Biochemist: The target is L-dopachrome isomerase from Marasmiineae: MPTVEVKTNVKIDDVPAYILKLSKFSVETLSKPESYMNVIVSQNVPMSFNGTLDPAFQCTITSLGNINPDANVKYSAAFSKFFEETLKVPNDRGYITFIDPGRSHLGYQGTTFAELFGGKK

The starting nanobody, numbered sequentially along its chain, is: QVQLVESGGGSAQPGGSLRLSCAVSGSIESVAVAGWFRQAPGKQRELVARIITRINRRNYADSVKGRFTISRDNGWNTVYLQSNSLKPEDSAVYYCNVEVAIDSLDDLEQYWGQGTQVTVSS

Modelled complex:
């Protein structure tokens, strides 16, 4: 796992390429293996921020065991920079939500991560 | 690191049997899922059999149900695929796969063997 979901009102010329670029960036930034990385990008989504329709984004990052206050500050800086460079959206026109669901609230292969880890946290 | 070496492949007649073995070395106490995949020339790699270790749940491809059995030894040093009632369409390179629960990563990692050829004469 992690999952990285981005919604933006910006048009992305090559969405498949953008998805793969974001996937590799996310692997490096979150220090998680790409074989379990899930990335979703929604472009051209009607969206406002501060009452305007100027470029903006919403991002949700779900990850096990590496979501905490100190790490989240670093993730926020890195992802905001990535979106500013790739979408031309300023870092004050989007929110990034960080979620650690816990092993028992994350399903995979018809079971949970709690079961896969043998009931460990 | 985890390393996997497959063995037990070879030639068989239709209706015959082969027992494939996957020797697992390294962090074997962390194995969460073990499985066998196969790939015939020009086809995608497909799941053959899987076991989720903690709950002992086995899953099989429909094409092998009732003919193939996945098993393991105590301690997870070896994963087996007992392949009975073999058919020409079972001919493929068979790969062992394990998914390891890594506590320090709080995630899974997966590893693949080099493959072993199974050929069933037509």
């Amino acid at each position: 796992m992690p999952t990285v979901e981005v919604k933006t009102n910006v048009k992305i010329d090559d969405v498949p390429a953008y998805i793969l670029k974001l996937s590799k960036f996310s692997v490096e930034t979150l220090s998680k293996p790409e074989s379990y990385m899930n990335v979703i990008v929604s472009q051209n989504v009607p969206m406002s921020f501060n009452g305007t329709l100027d470029p903006a984004f919403q991002c949700t990052i779900t990850s096990l065991g590496n979501i905490n206050p100190d790490a989240n500050v670093k993730y926020s800086a890195a992802f905001s920079k990535f979106f500013e460079e790739t979408l031309k959206v300023p870092n004050d026109r989007g929110y990034i939500t960080f979620i650690d669901p816990g092993r028992s609230h994350l399903g995979y292969q018809g079971t949970t991560f709690a079961e896969l880890f043998g009931g460990k946290k | 690191q985890v390393q996997l070496v497959e063995s037990g492949g070879g030639s068989a007649q239709p209706g015959g049997s082969l027992r494939l073995s996957c020797a697992v070395s390294g962090s074997i106490e962390s194995v969460a899922v073990a499985g066998w995949f196969r790939q015939a020339p020009g086809k995608q790699r497909e799941l053959v059999a899987r076991i989720i270790t903690r709950i002992n749940r086995r899953n099989y491809a429909d094409s092998v149900k009732g003919r193939f059995t996945i098993s393991r030894d105590n301690g997870w040093n070896t994963v087996y695929l007992q392949s009975n009632s073999l058919k020409p369409e079972d001919s493929a390179v068979y790969y062992c796969n394990v998914e390891v629960a890594i506590d320090s990563l709080d995630d899974l990692e997966q590893y693949w063997g080099q493959g072993t050829q199974v050929t069933v004469s037509s």

Structural biologist: All the structures and binding outcomes here are computed rather than measured.

Biochemist: What's the verdict on Arg50Glu + Arg57Thr + Asp106Phe in the binder?

Structural biologist: Very unfavourable, with much weaker predicted binding and no reliable pose. In the parent sequence, CDR2's Arg50 and Arg57 hydrogen-bond to the target's Gln109 and Gly110 backbone, while CDR3's Asp106 forms a salt bridge with target Arg103. Any of these swaps could be responsible.

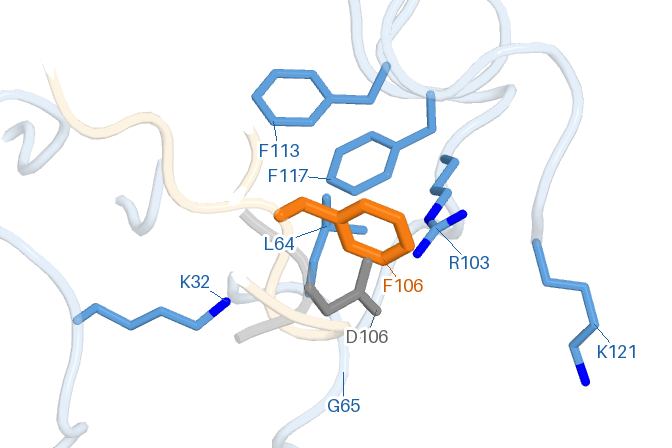
Asp106Phe overlaid on the parent's pose near target Lys32 and Arg103, with the old side chain gray, the new orange and target residues blue. The close-ups each come from a single predicted structure, whose polar contacts are dashed; the discussion ignores those that don't recur across predictions.

Biochemist: Would the binder bind better or worse after Ala32Tyr?

Structural biologist: Far worse, apparently, and the model finds no convincing placement. Ala32 in CDR1 rests against target Leu116, where a tyrosine ring probably lacks room.

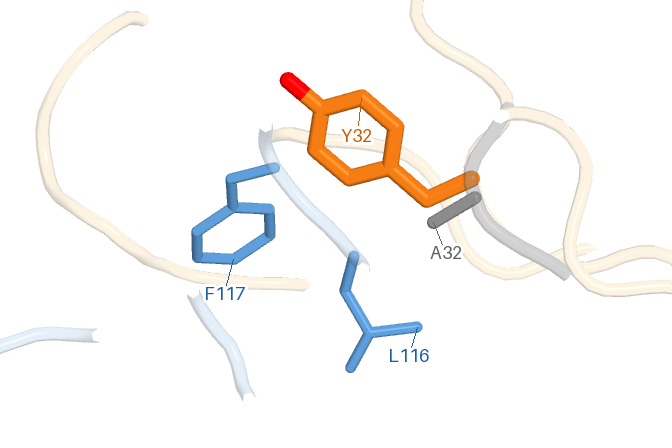
Ala32Tyr beside target Leu116 and Phe117.

Biochemist: What would you expect from Leu108Met?

Structural biologist: Expect stronger binding. This CDR3 residue keeps touching the target's Tyr36 and Phe113 and trades Tyr108 for Phe117. Flexible methionine may fit these aromatic rings better than branched leucine. Binder Asp106 also gains a salt bridge to target Lys121, though some hydrogen bonds to the target's backbone go. This mutant becomes the parent sequence.

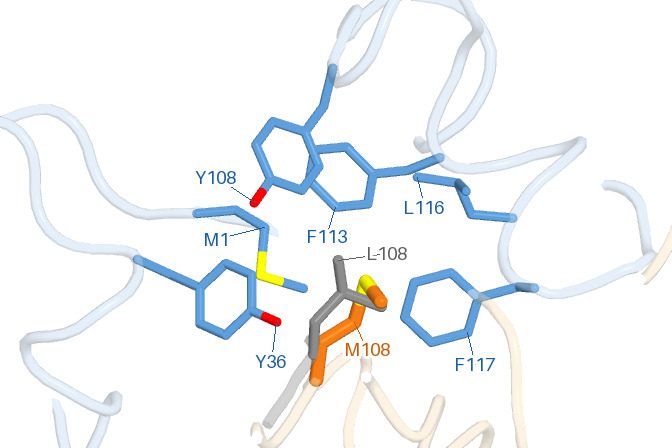
Leu108Met among target Tyr36, Tyr108, Phe113 and Phe117.

Biochemist: What's the verdict on Leu105Ile + Asp107Thr + Gln110Met?

Structural biologist: Favourable: predicted binding improves. Ile105 preserves the backbone hydrogen bond to target Lys32. Thr107 replaces a salt bridge to that lysine with a hydrogen bond and nestles against target Pro33, while Met110 contacts target Ser35 as well as Tyr36. Broader packing may explain the gain, though no swap is isolated. All three carry forward.

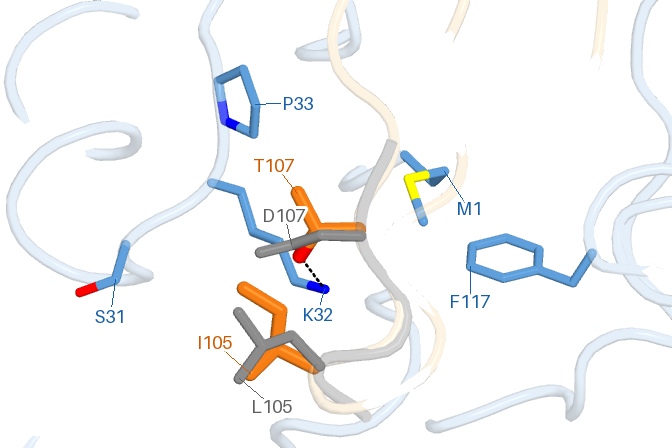
Asp107Thr and Leu105Ile near target Lys32 and Pro33.

Biochemist: Better or worse after Ile52Ser + Arg54Gln + Glu99Arg?

Structural biologist: Much worse, by prediction, with no dependable pose. Ile52 only grazes the target, but Arg54 pairs with its Glu115, and Glu99 hydrogen-bonds to its Tyr36, Tyr108 and Gln109. A long, positive arginine seems ill-suited to replacing that acceptor.

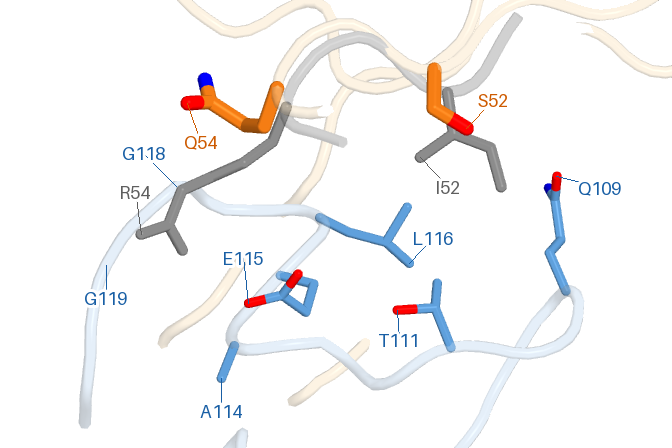
Arg54Gln and Ile52Ser overlaid on the parent's pose near target Thr111 and Glu115.

Biochemist: What would you expect from Asp106Gly?

Structural biologist: Expect much weaker binding. The aspartate bridges to target Arg103 and Lys121, lies against Leu64 and Gly65, and bonds through its backbone to Lys32. Glycine keeps only glancing contacts and may loosen the loop. As a lone swap, it suggests Asp106 is an anchor.

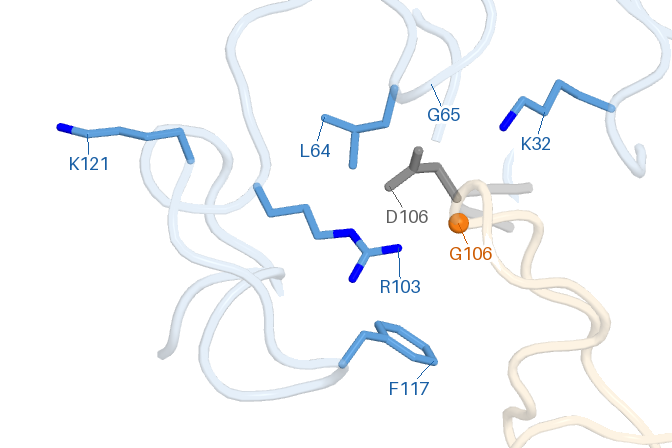
Asp106Gly near target Lys32, Leu64, Arg103 and Lys121.

Biochemist: And the verdict on Val33Thr + Ile105Val + Thr107Asp?

Structural biologist: Unfavourable, with weaker predicted binding. Thr33 only brushes target Gln109, which valine packs against, and Val105 loses the backbone bond to target Lys32. Asp107 regains its salt bridge there but gives up target Pro33, so charge pairing evidently doesn't make up for the losses.

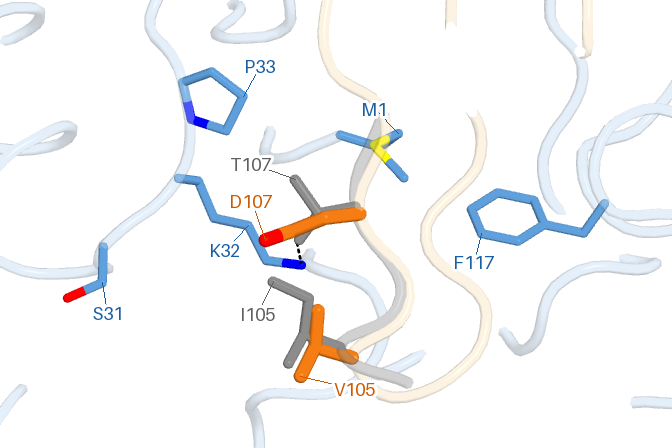
Thr107Asp and Ile105Val beside target Lys32 and Pro33.

Biochemist: Would it bind better or worse with Arg50Gln + Arg57Leu + Glu99His?

Structural biologist: Worse, the model suggests. Gln50 still hydrogen-bonds to target Gln109, and His99 to target Tyr36 and Gln109, so both partly substitute. Leucine's side chain cannot make Arg57's bond to the target's Gly110 backbone and finds no lasting contact, a plausible part of the cost.

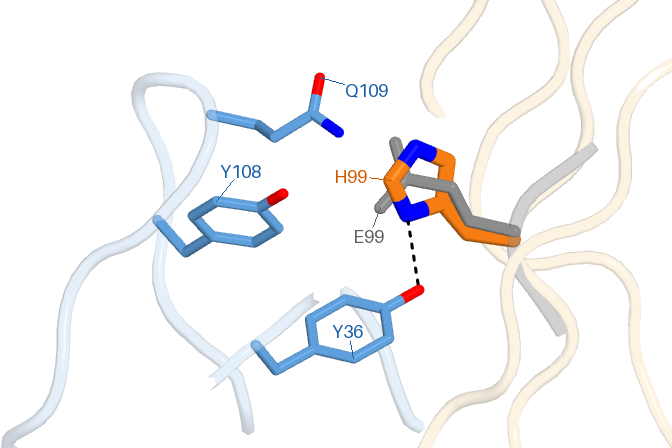
Glu99His with target Tyr36, Tyr108 and Gln109.

Biochemist: What should I expect from Glu99Ile + Thr107Val + Glu109Lys?

Structural biologist: Far weaker binding, likely, and no trustworthy pose. Isoleucine and valine remove the polar groups that bond to target Tyr36, Tyr108, Gln109 and Lys32. Binder Glu109 hardly meets the target, so its reversed charge is difficult to judge.

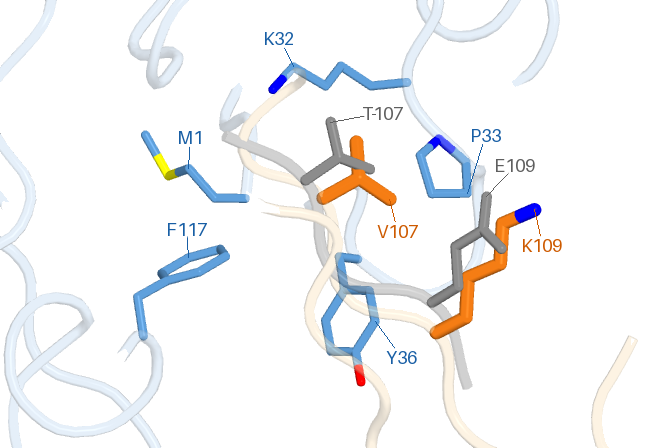
Thr107Val and Glu109Lys near target Lys32, Pro33 and Tyr36.

Biochemist: What's the verdict on Val33Thr + Arg54Tyr + Ser104Glu?

Structural biologist: Favourable, with stronger predicted binding. Tyr54 gives up arginine's salt bridge to target Glu115 and lies against Phe117 and Gly118, where an aromatic ring may be the better match. Thr33 again touches lightly and position 104 has no steady contact before or after, so the credit is uncertain. This is the new parent sequence.

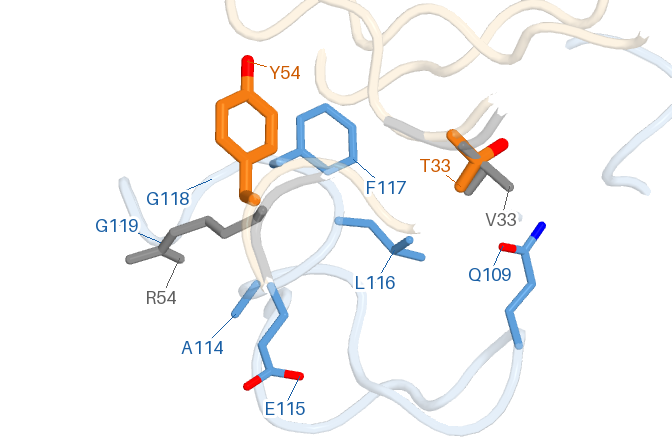
Arg54Tyr and Val33Thr near target Gln109, Glu115, Phe117 and Gly118.

Biochemist: Better or worse after Thr33Leu + Ile55His + Asp106Trp?

Structural biologist: Far worse in the prediction. Leu33 adds packing on target Gln109 and Leu116, and His55 hydrogen-bonds to target Glu115, where isoleucine only packs. But Trp106 lies against target Arg103 and Lys121 without aspartate's salt bridges, and loses the backbone bond to Lys32. Bulk seems a poor substitute for charge here.

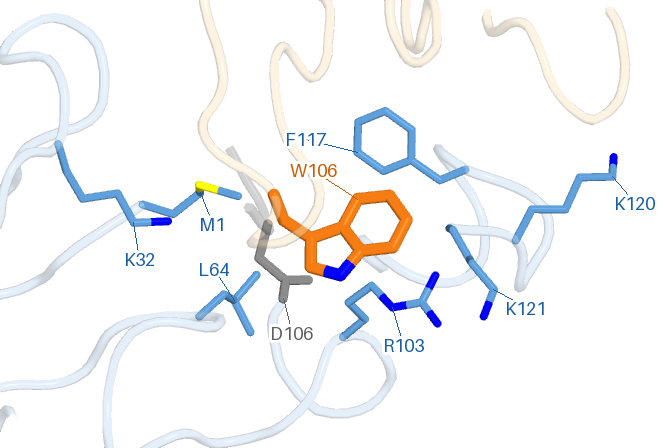
Asp106Trp among target Arg103, Phe117, Lys120 and Lys121.

Biochemist: What would you expect with Glu99Arg + Met108Glu + Glu109Ile?

Structural biologist: Expect far weaker binding; the model cannot settle on a pose. Met108 sits among the target's Met1, Tyr36, Phe113, Leu116 and Phe117, where burying a carboxylate should be costly. Arginine also replaces the hydrogen-bonding Glu99, while position 109 is peripheral.

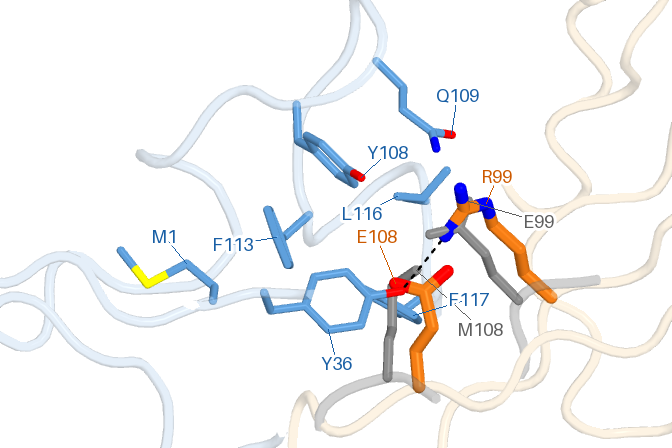
Met108Glu and Glu99Arg near target Tyr36, Gln109, Phe113 and Phe117.

Biochemist: Your verdict on Ile55Asp + Asp103Met + Glu109Ile?

Structural biologist: Unfavourable: computed binding weakens. Asp55 puts a negative charge beside target Glu115, probably causing repulsion. Met103 keeps the backbone bond to target Arg103 and adds packing on Phe117 and Lys120, but forfeits the salt bridge. Ile109 stays marginal.

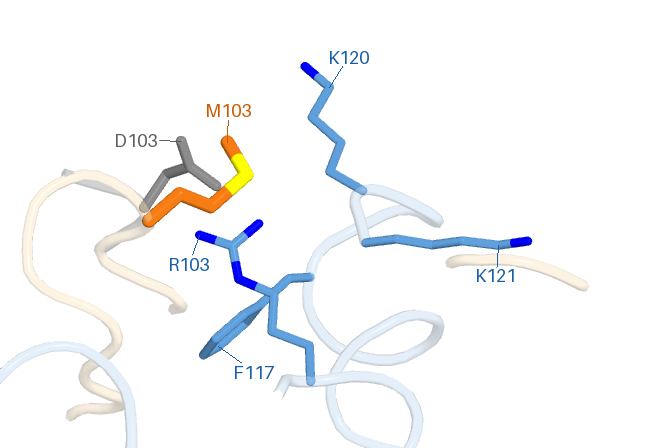
Asp103Met beside target Arg103, Phe117 and Lys120.

Biochemist: Would Arg50Tyr + Ile55Val + Asp106Asn bind better or worse?

Structural biologist: Much worse, apparently, with no credible modelled pose. Asparagine has aspartate's shape without the charge that suits target Arg103 and Lys121. The other swaps alter side chains resting on target Gln109 and Glu115, so they may contribute.

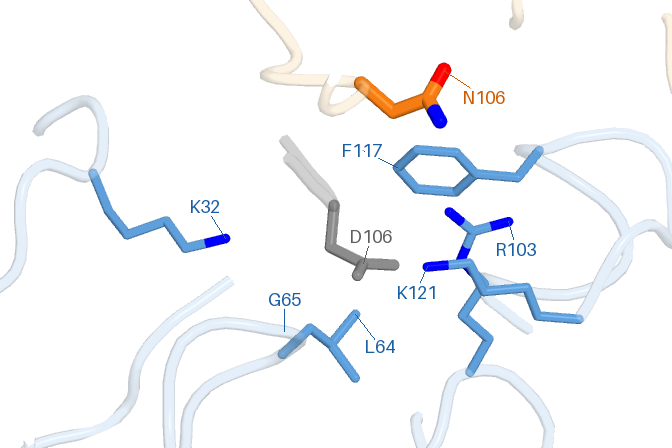
Asp106Asn overlaid on the parent's pose near target Arg103 and Lys121.

Biochemist: What would you expect from Arg57Asp?

Structural biologist: Much weaker binding, probably, as this swap alone leaves the pose unresolved. It removes the donor to the target's Gly110 backbone. The mutant with leucine here retains a pose, so negative charge near target Glu115 may be an additional penalty.

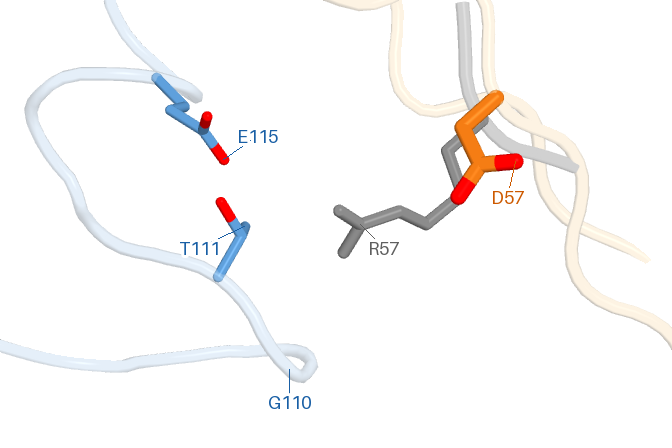
Arg57Asp overlaid on the parent's pose near target Gly110 and Glu115.

Biochemist: What's the verdict on Glu99His + Asp106Tyr + Thr107Trp?

Structural biologist: Strongly unfavourable for predicted binding. His99 keeps the bonds to target Tyr36 and Gln109, but Tyr106 loses its salt bridges, and Trp107 packs on target Lys32 without threonine's hydrogen bond. Binder Asp103 also lets go of target Arg103, suggesting the rings disturb the loop.

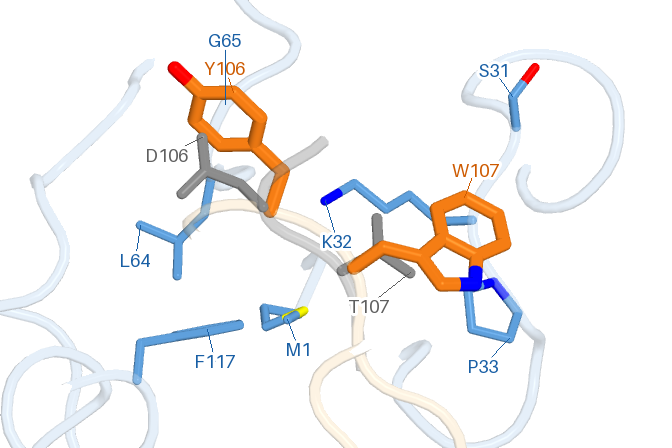
Asp106Tyr and Thr107Trp near target Lys32, Pro33 and Leu64.

Biochemist: Better or worse with Glu99Arg + Ile102Pro + Glu109Val?

Structural biologist: Far worse, the model indicates, and no pose is convincing. Binder Ile102 and Glu109 only skim target Phe117 and Tyr36, although proline could distort CDR3. Every mutant with Arg99 lacks a reliable pose, which casts suspicion on it, but it never appears alone.

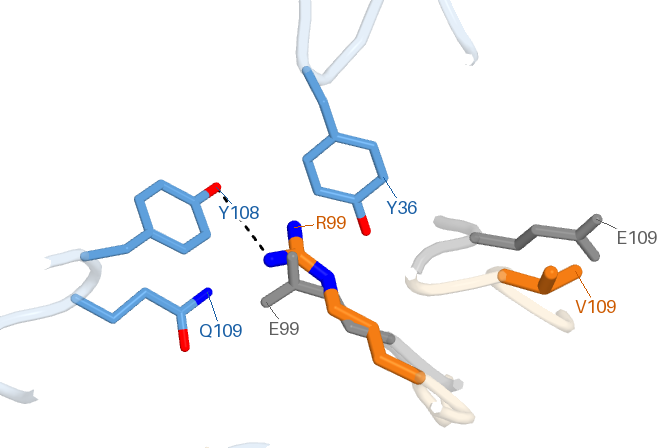
Glu99Arg and Glu109Val near target Tyr36, Tyr108 and Gln109.

Biochemist: What would you expect after Ala32Val + Tyr54Arg + Met108Leu?

Structural biologist: Expect much weaker binding. Val32 packs more closely on target Leu116, Arg54 trades target Phe117 for Glu115, and Leu108 exchanges target Leu116 for Tyr108. Two of these reverse swaps from improved mutants, but the modest contact changes don't explain so large a drop.

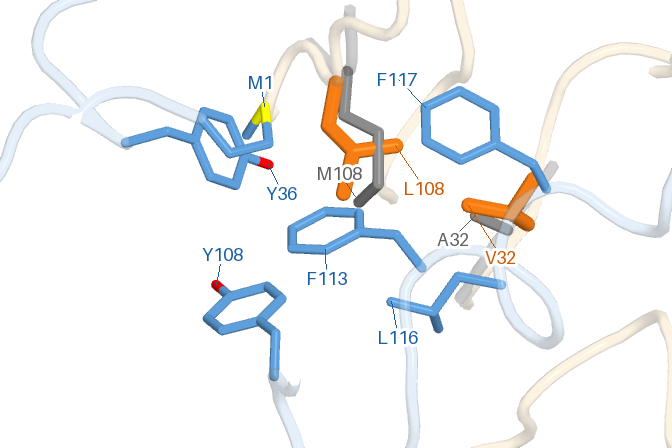
Met108Leu and Ala32Val near target Tyr36, Phe113, Leu116 and Phe117.

Biochemist: Which design comes out best overall?

Structural biologist: The one carrying Val33Thr + Arg54Tyr + Ser104Glu + Leu105Ile + Asp107Thr + Leu108Met + Gln110Met. It has a confidently modelled interface and is predicted to bind far better than the start: QVQLVESGGGSAQPGGSLRLSCAVSGSIESVATAGWFRQAPGKQRELVARIITYINRRNYADSVKGRFTISRDNGWNTVYLQSNSLKPEDSAVYYCNVEVAIDEIDTMEMYWGQGTQVTVSS

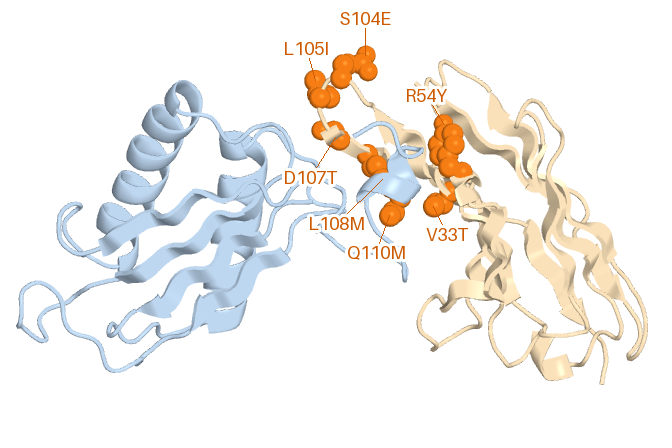
The whole final complex, with the target pale blue, the binder pale orange and side chains that differ from the start as orange spheres.

Biochemist: So what does this target want from a binder?

Structural biologist: The predictions favour a CDR3 that combines acidic anchors with flexible hydrophobic packing. Binder Asp106 pairs with target Arg103 and Lys121, supported by Asp103, while binder Met108 fills the patch around target Tyr36, Phe113 and Phe117. Binder position 99 suits a hydrogen-bonding side chain, preferably glutamate, facing target Tyr36 and Gln109. In CDR2, Arg57 supplies a donor to the target's Gly110 backbone.

With less certainty, because they arrive alongside other swaps, the predictions favour binder Tyr54 against target Phe117, Thr107 beside target Lys32 and Pro33, and Met110 on target Tyr36. In the binder, they argue against a large ring at 32, aspartate at 57 and losing the acid at 106, and more tentatively against aspartate at 55, arginine at 99 and a buried charge at 108.